Vank5, the target, is a protein from Ichnoviriform, and the sequence here may be just one domain of it. Its site is a patch of helices and adjoining loops, approached by a 117-residue nanobody.

Target sequence: MTNSQIAKLFAKNPITGDTIFHELADAGSVPLLKRIRETIDGPYDSIINELNFHGLTCIHVAVKLHRGLHAIQVLELLVEMGADLNAPDNLSGATVLHDTVWYEDRELATWLCQQPHINLDARRWDGVTAYQMASMEQNKRMKEILHSHGASCEQPPEPKTPSSGTSH

Starting nanobody: QVQLQESGGGLVQPGGSLRLSCAASGSISGLYEAGWYRQAPGKQREPVAISFSGGTTKYAEPVKGRFTISRDNAQNKVYLQMNSLKPEDTAVYYCWLDIRSEPLISWGQGTQVTVSS

The predicted pose of the binder on its target:
């Protein structure tokens, strides 16, 4: 393929800011993702980790729209193509692990916990980890999945004490 | 699919206040996260205020102490109280909601806030 053909394929949608990877993640299209990988040489690193205008990476789109084995199949291809499983969104700083725990997708959560270099203790902008979310939601099974794969069991952050006299 | 409608924008003098409202077309029970972002002419969208699962809130540095996000599940609304407004707060303001039962984050159409001297 020529550089011009590649540039047109990877152009962002002017309304949504989506790359082709956001669109394929939305559709959940494993065959088209495989076709992109087969027909266009990488690296994809700068494109596949871009945020759309809604503050989402393509893997965040995949996790929000798909569940279980299907979400895993989409994520496997995106990660093979350079997607960063530890990338925060630009909405709350949540990673796909946070979102997966919130959506109670046990199969996907298990798969994410098994991935190389997954940051099980990633924090949103409020300082909260996926384990702490599961704890606040009283989700015993999700806590067990996270803990059994090495997530810290730290309690959720407490409110700041008044500056006038309490311990730090 | 939940639809959002922002309201409460308008023209205000510096130092004034506005309260933005984001009305959802359906229940916001199961709300994961909600927030407001803004886009000024010629700039990228930026986060303004976030309400997290668990009840904590965070604000962009330029608005800390002036803006307050809140939500009312009974009325299916999210609010942004904006005090001590400055000309640099001039933008279109958008709300967003992430609800467990919806496949996508819901986005509003935006409401214009103009702060002029």
């Amino acid at each position: 393929m020529t550089n011009s053909q590649i540039a047109k394929l990877f152009a962002k949608n002017p309304i949504t800011g989506d790359t082709i990877f956001h669109e394929l993640a939305d559709a959940g299209s494993v065959p088209l993702l495989k076709r992109i990988r087969e027909t266009i040489d990488g690296p994809y690193d700068s494109i596949i980790n871009e945020l759309n205008f809604h503050g989402l990476t393509c893997i965040h789109v995949a996790v929000k729209l798909h569940r279980g084995l299907h979400a895993i199949q989409v994520l496997e291809l995106l990660v093979e193509m350079g997607a960063d499983l530890n990338a925060p969104d630009n909405l709350s700083g949540a990673t796909v692990l946070h979102d997966t725990v919130w959506y109670e997708d046990r199969e996907l959560a298990t798969w994410l916990c098994q991935q190389p270099h997954i940051n099980l203790d990633a924090r949103r902008w409020d300082g909260v980890t996926a384990y702490q979310m599961a704890s606040m939601e009283q989700n015993k099974r999700m806590k067990e999945i996270l803990h059994s794969h090495g997530a810290s069991c730290e309690q959720p952050p407490e409110p700041k004490t008044p500056s006038s006299g309490t311990s730090h | 699919q939940v639809q959002l409608q922002e309201s409460g924008g308008g023209l205000v003098q510096p130092g004034g206040s506005l309260r933005l409202s984001c009305a959802a077309s359906g229940s916001i029970s199961g709300l994961y996260e909600a927030g407001w972002y803004r886009q000024a002419p010629g700039k990228q969208r930026e986060p303004v205020a976030i309400s997290f699962s668990g009840g904590t809130t965070k604000y962009a540095e330029p608005v800390k102490g002036r803006f307050t996000i809140s939500r009312d599940n009974a009325q299916n609304k999210v609010y942004l109280q904006m005090n001590s407004l400055k000309p640099e707060d001039t933008a279109v303001y958008y709300c967003w909601l992430d609800i467990r039962s919806e496949p996508l984050i819901s986005w509003g159409q935006g409401t214009q806030v103009t702060v002029s001297s």

Nothing here is measured: every structure and outcome is a prediction. Numbering runs sequentially along each chain, not by an antibody scheme. Each step alters the template, the best design so far. Replaced residues are the binder's, and the residues they contact are the target's.

Q: In CDR1, E33 hydrogen-bonds to target S92 and forms a salt bridge with R124, but sits near negatively charged D89. T57 in CDR2 has no lasting contact. Do E33D and T57L improve binding?

A: Yes, predicted binding rises greatly, and this becomes the template. D33 keeps the bridge, without the S92 bond or the closeness to D89, while L57 still lacks a partner. Binder L31 gains contact with target W102, and binder Y37 and P47 with N90, though binder Y32 loses D99. Less charge repulsion may explain the gain, but neither replacement is tested alone.

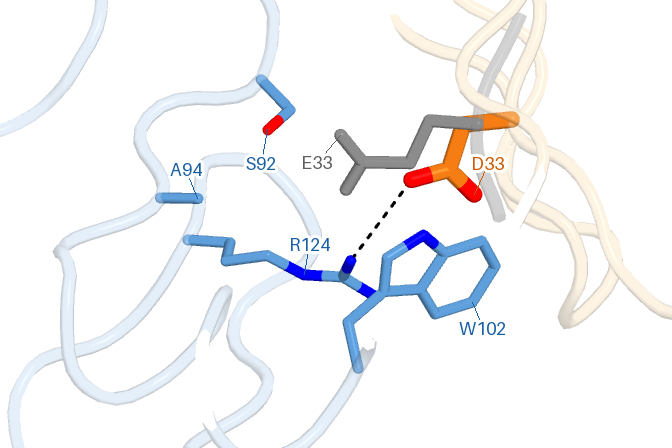
E33D near target S92 and R124, with the old side chain gray, the new one orange and target residues blue. In every panel, a dashed line is a polar contact in that particular model; the text follows the consensus of the predictions, so the two can differ.

Q: In CDR2, G54 grazes target M136 and P159, and T56 rests against D126. How do G54K and T56H affect complex formation?

A: It is predicted to be about the same, so the template stays. K54 meets M136, and H56 adds M136, P157 and P159. Losses elsewhere, including binder D33's salt bridge, may offset these gains.

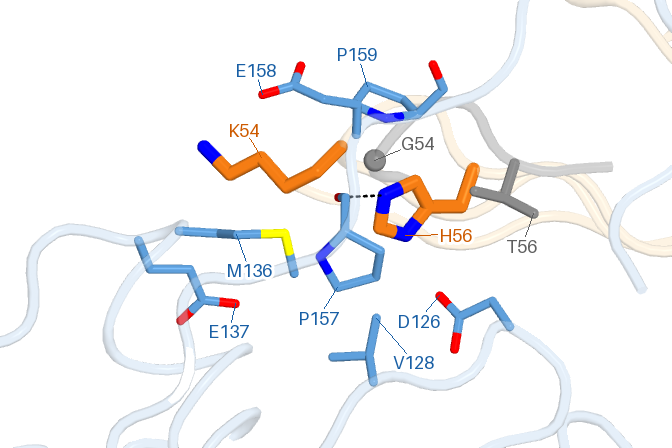
G54K and T56H near target D126, M136, P157 and P159.

Q: K58 in CDR2 lies against target W125. D98 in CDR3 forms a salt bridge with K64 and hydrogen-bonds to W102 and Y103. Is K58Y with D98G an upgrade or a downgrade?

A: A predicted upgrade, and the new template. Y58 stays against W125, G98 only brushes W102, and binder Y37 shifts its hydrogen bond from the backbone of target N90 to that of L91. An aromatic ring may suit the tryptophan better, or removing aspartate may spare the cost of burying a charge.

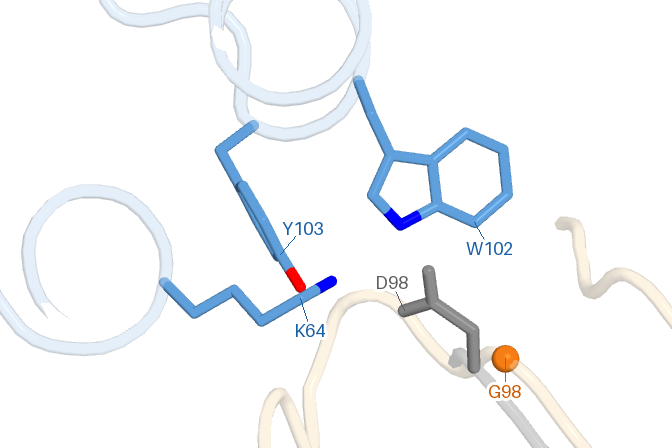
D98G near target K64, W102 and Y103.

Q: In CDR2, I50 touches target S92 and W125, and F52 touches S92, R124 and D126. Do I50L and F52Y strengthen binding?

A: No, predicted binding stays about level, and the template stands. Both conservative replacements keep their partners. Y52 adds a hydrogen bond to the S92 backbone, with no evident benefit.

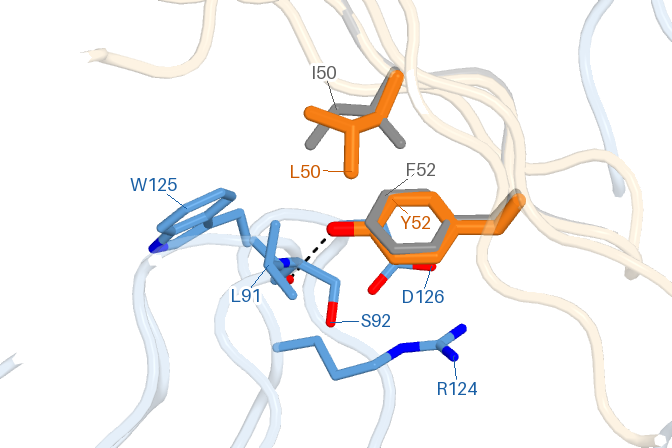
I50L and F52Y near target S92, R124, W125 and D126.

Q: S53 in CDR2 touches target W102. R100 in CDR3 lies against W102 and Y103, hydrogen-bonds to the W102 backbone and forms salt bridges with E104 and E137. What do S53Y and R100E do to complex formation?

A: They are predicted to leave it largely unaffected, and are not kept. Y53 and E100 both lean on W102, as does binder D33. The arginine's bridges therefore seem dispensable, at least alongside this packing.

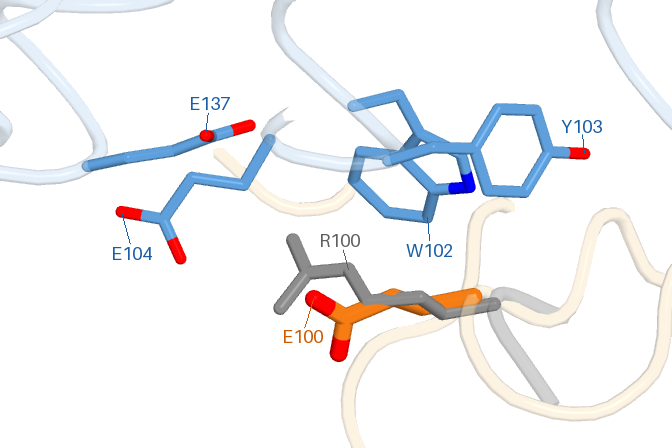
R100E near target W102, Y103, E104 and E137.

Q: G54 skims target M136 and P159, while I105 in CDR3 has no regular partner. Is G54P with I105L an upgrade or a downgrade?

A: Neither; the prediction is a sideways move, and the template stays. P54 settles against M136 and L105 grazes H54, perhaps balancing binder S53's lost contact with W102 and binder R100's lost bridge to E104.

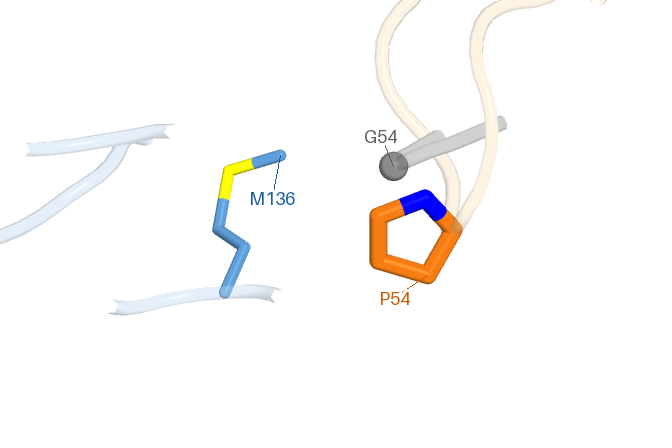
G54P beside target M136.

Q: In CDR3, I99 scarcely reaches target W102, while R100 engages W102, Y103, E104 and E137. Do I99Y and R100F make the nanobody bind better?

A: No, it is predicted to bind far worse. Y99 touches W102 and hydrogen-bonds to target D99, but F100 loses nearly all the arginine's contacts and the binder shifts. Two adjacent rings may be hard to fit here.

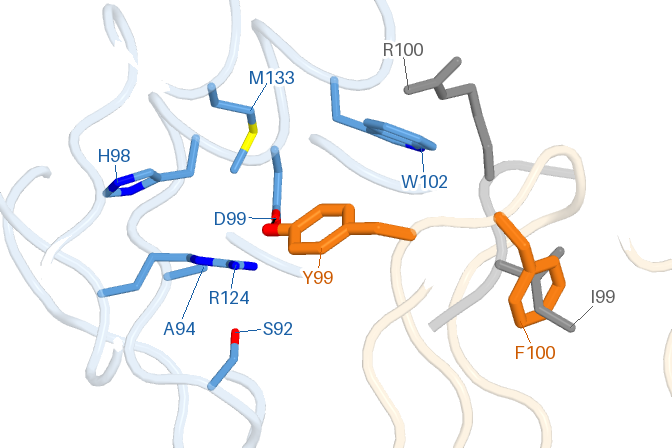
I99Y and R100F near target D99, W102 and M133.

Q: In CDR3, P103 rests on target K64 and Y103, and L104 on L65. How does complex formation respond to P103S and L104P?

A: It is predicted to be disfavored. S103 merely brushes L65, although P104 contacts L56, K64 and L65. Proline restricts the backbone, so moving it may unsettle the loop.

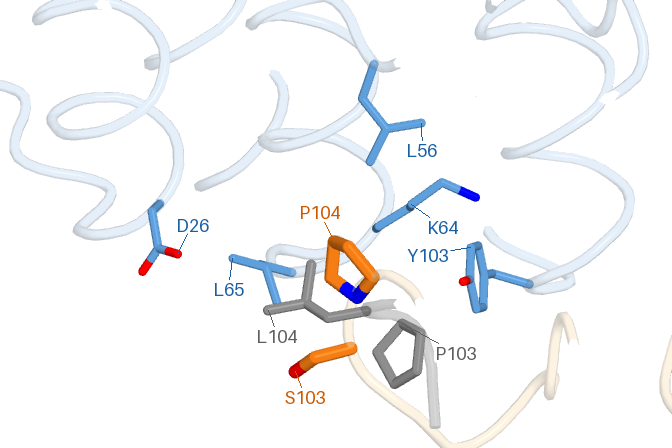
P103S and L104P near target L56, K64, L65 and Y103.

Q: Y32 in CDR1 now only grazes target W102, and I105 has no stable contact. Is Y32N with I105V an upgrade or a downgrade?

A: Neither, by prediction, so the template holds. N32 and V105 remain just as peripheral, which probably explains the tolerance. Binder W107 loses its hydrogen bond to target H54 without apparent cost.

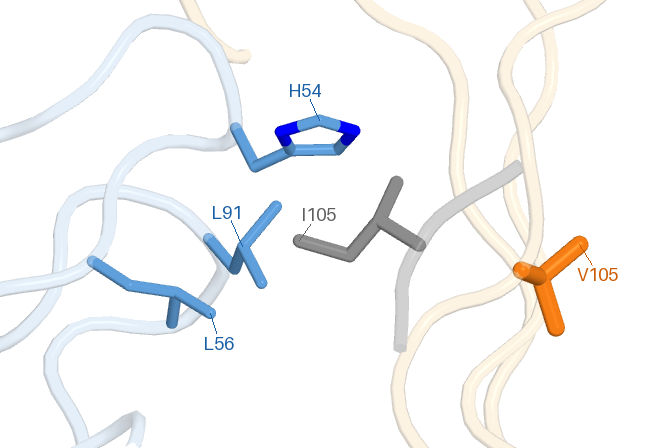
I105V near target H54, L56 and L91.

Q: D33 now lightly touches target W102 and R124, while F52 lies against S92, R124 and D126. Do D33R and F52Y improve binding?

A: No, predicted binding falls. Both new residues hydrogen-bond to S92, but R33 sits near positively charged K64 and the binder shifts. Since F52Y is tolerated alongside I50L, repulsion of the arginine is the likelier cause.

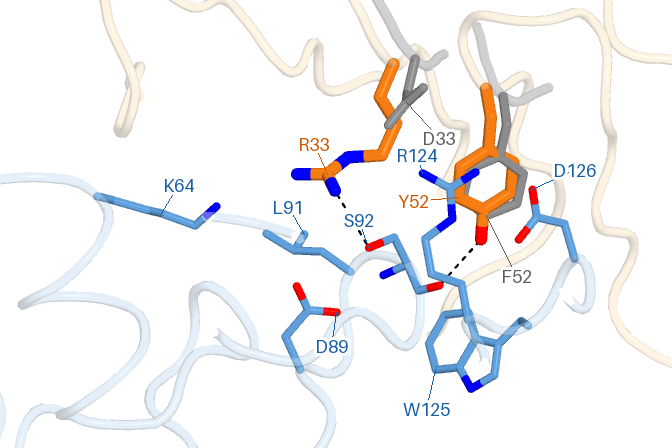
D33R and F52Y near target K64, D89, S92 and R124.

Q: Y58 leans on target W125, and P103 on K64 and Y103. What do Y58K and P103S mean for complex formation?

A: It is predicted to be strongly disfavored. K58 hardly reaches W125, and S103 trades packing for hydrogen bonds with R67 and Y103. Binder T56 also loses its bond to target D126. The new polar contacts seem poor substitutes for the two rings.

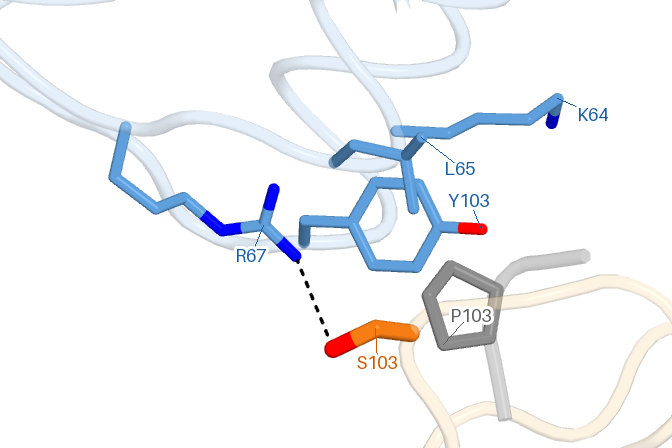
P103S near target K64, R67 and Y103.

Q: Starting from those same contacts with target W125, K64 and Y103, is Y58R with P103V an upgrade or a downgrade?

A: A large predicted downgrade. R58 and V103 keep the same partners, so their own contacts do not explain it. Binder I50, S53 and T56 each lose an interaction, suggesting an indirect disturbance of CDR2.

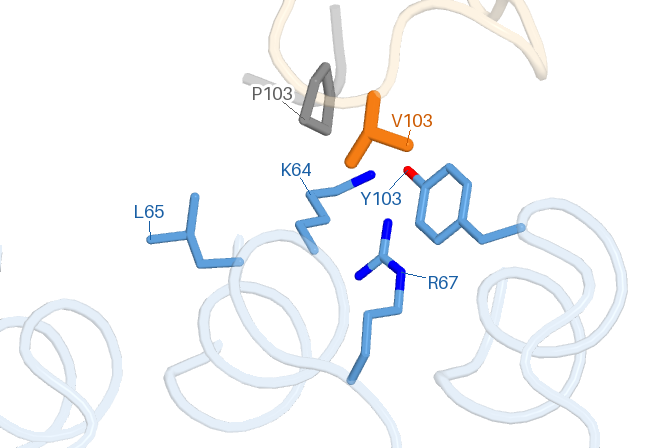
P103V near target K64, L65 and Y103.

Q: L31 in CDR1 brushes target W102 and E137, and S53 rests on W102. Do L31S and S53I strengthen binding?

A: No, predicted binding is about the same, and the template remains. S31 has no lasting contact, while I53 stays on W102. The leucine probably has little to lose.

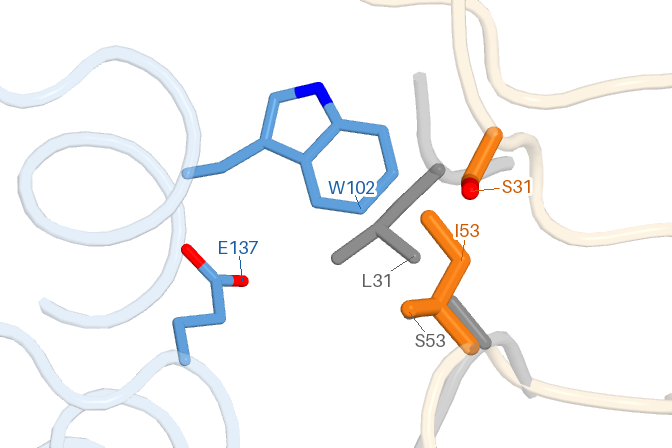
L31S and S53I near target W102 and E137.

Q: F52 contacts target S92, R124 and D126, while R100 spans W102, Y103, E104 and E137. How do F52Q and R100W affect complex formation?

A: It is predicted to be much less favorable. Q52 only skims R124 and D126, and W100 retains just W102. Thinning two parts of the interface at once is a plausible cause.

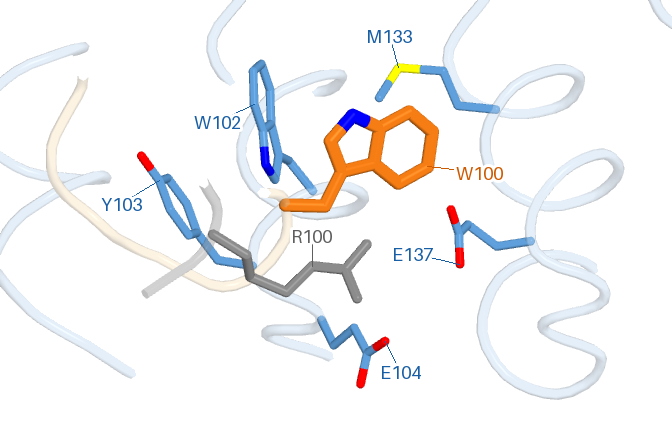
R100W near target W102, Y103, E104 and E137.

Q: With F52 and R100 making those same contacts in the template, is F52E with R100Y an upgrade or a downgrade?

A: A large predicted downgrade. The binder cannot be placed reliably, so its new contacts are unknown. Glutamate might be repelled by target D126, and tyrosine cannot form salt bridges, but this explanation is conjecture.

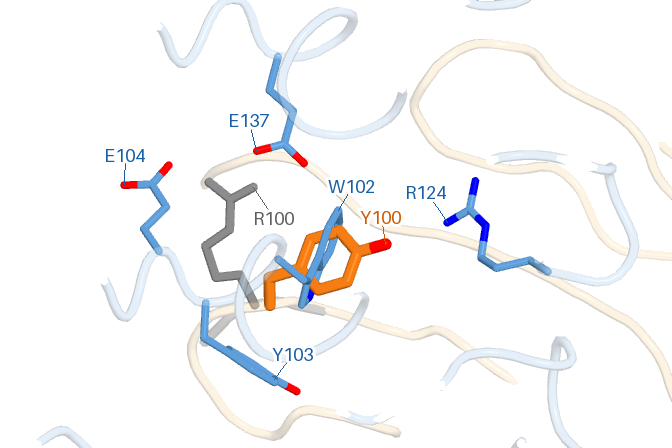
R100Y, laid onto the template's pose, near target W102, E104 and E137.

Q: L31 grazes target W102 and E137, and G54 grazes M136 and P159. Do L31Y and G54M improve binding?

A: No, predicted binding hardly moves. Y31 just reaches W102, and M54 lies against M136. As with lysine and proline here, that extra contact appears to add little.

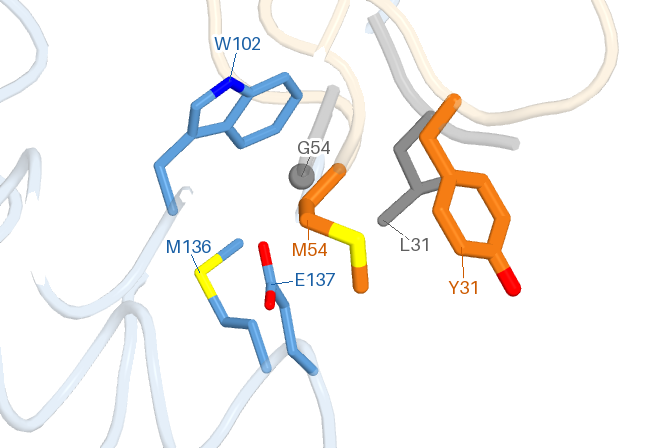
L31Y and G54M near target W102, M136 and E137.

The best design carries E33D, T57L, K58Y and D98G. It is predicted to bind far better than the start, with a confidently modelled interface.

Final sequence: QVQLQESGGGLVQPGGSLRLSCAASGSISGLYDAGWYRQAPGKQREPVAISFSGGTLYYAEPVKGRFTISRDNAQNKVYLQMNSLKPEDTAVYYCWLGIRSEPLISWGQGTQVTVSS

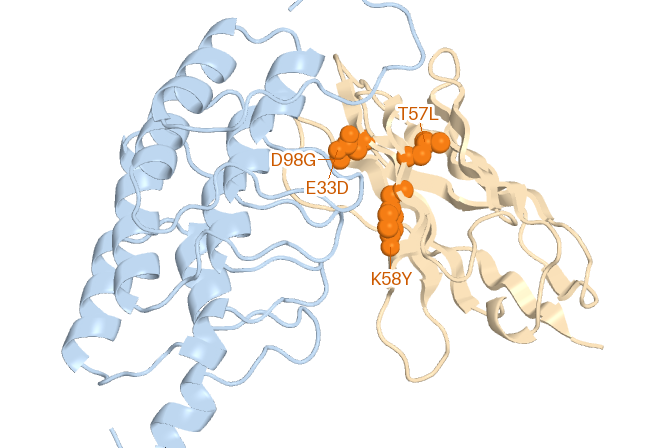
The final complex, with the target pale blue, the binder pale orange and side chains that differ from the start as orange spheres.

The predictions favor a binder that covers the target's loops with aromatic and hydrophobic side chains: Y58 and an aliphatic residue at 50 against target W125, and phenylalanine or tyrosine at 52 against target S92, R124 and D126. Binder Y37, W96 and W107 surround target L91, though none is varied. The favored design also has a short aspartate at 33, glycine at 98 and proline at 103 against target K64 and Y103. Binder R100 makes many contacts, yet glutamate is tolerated there alongside S53Y. Positions 31, 32, 53, 54, 56 and 105 accept the replacements tried, without gain.

Because all replacements come in pairs, individual blame is uncertain. Still, the predictions argue against arginine at binder position 33, glutamine or glutamate at 52, positive charge at 58, aromatic rings at 100 and giving up the proline at 103.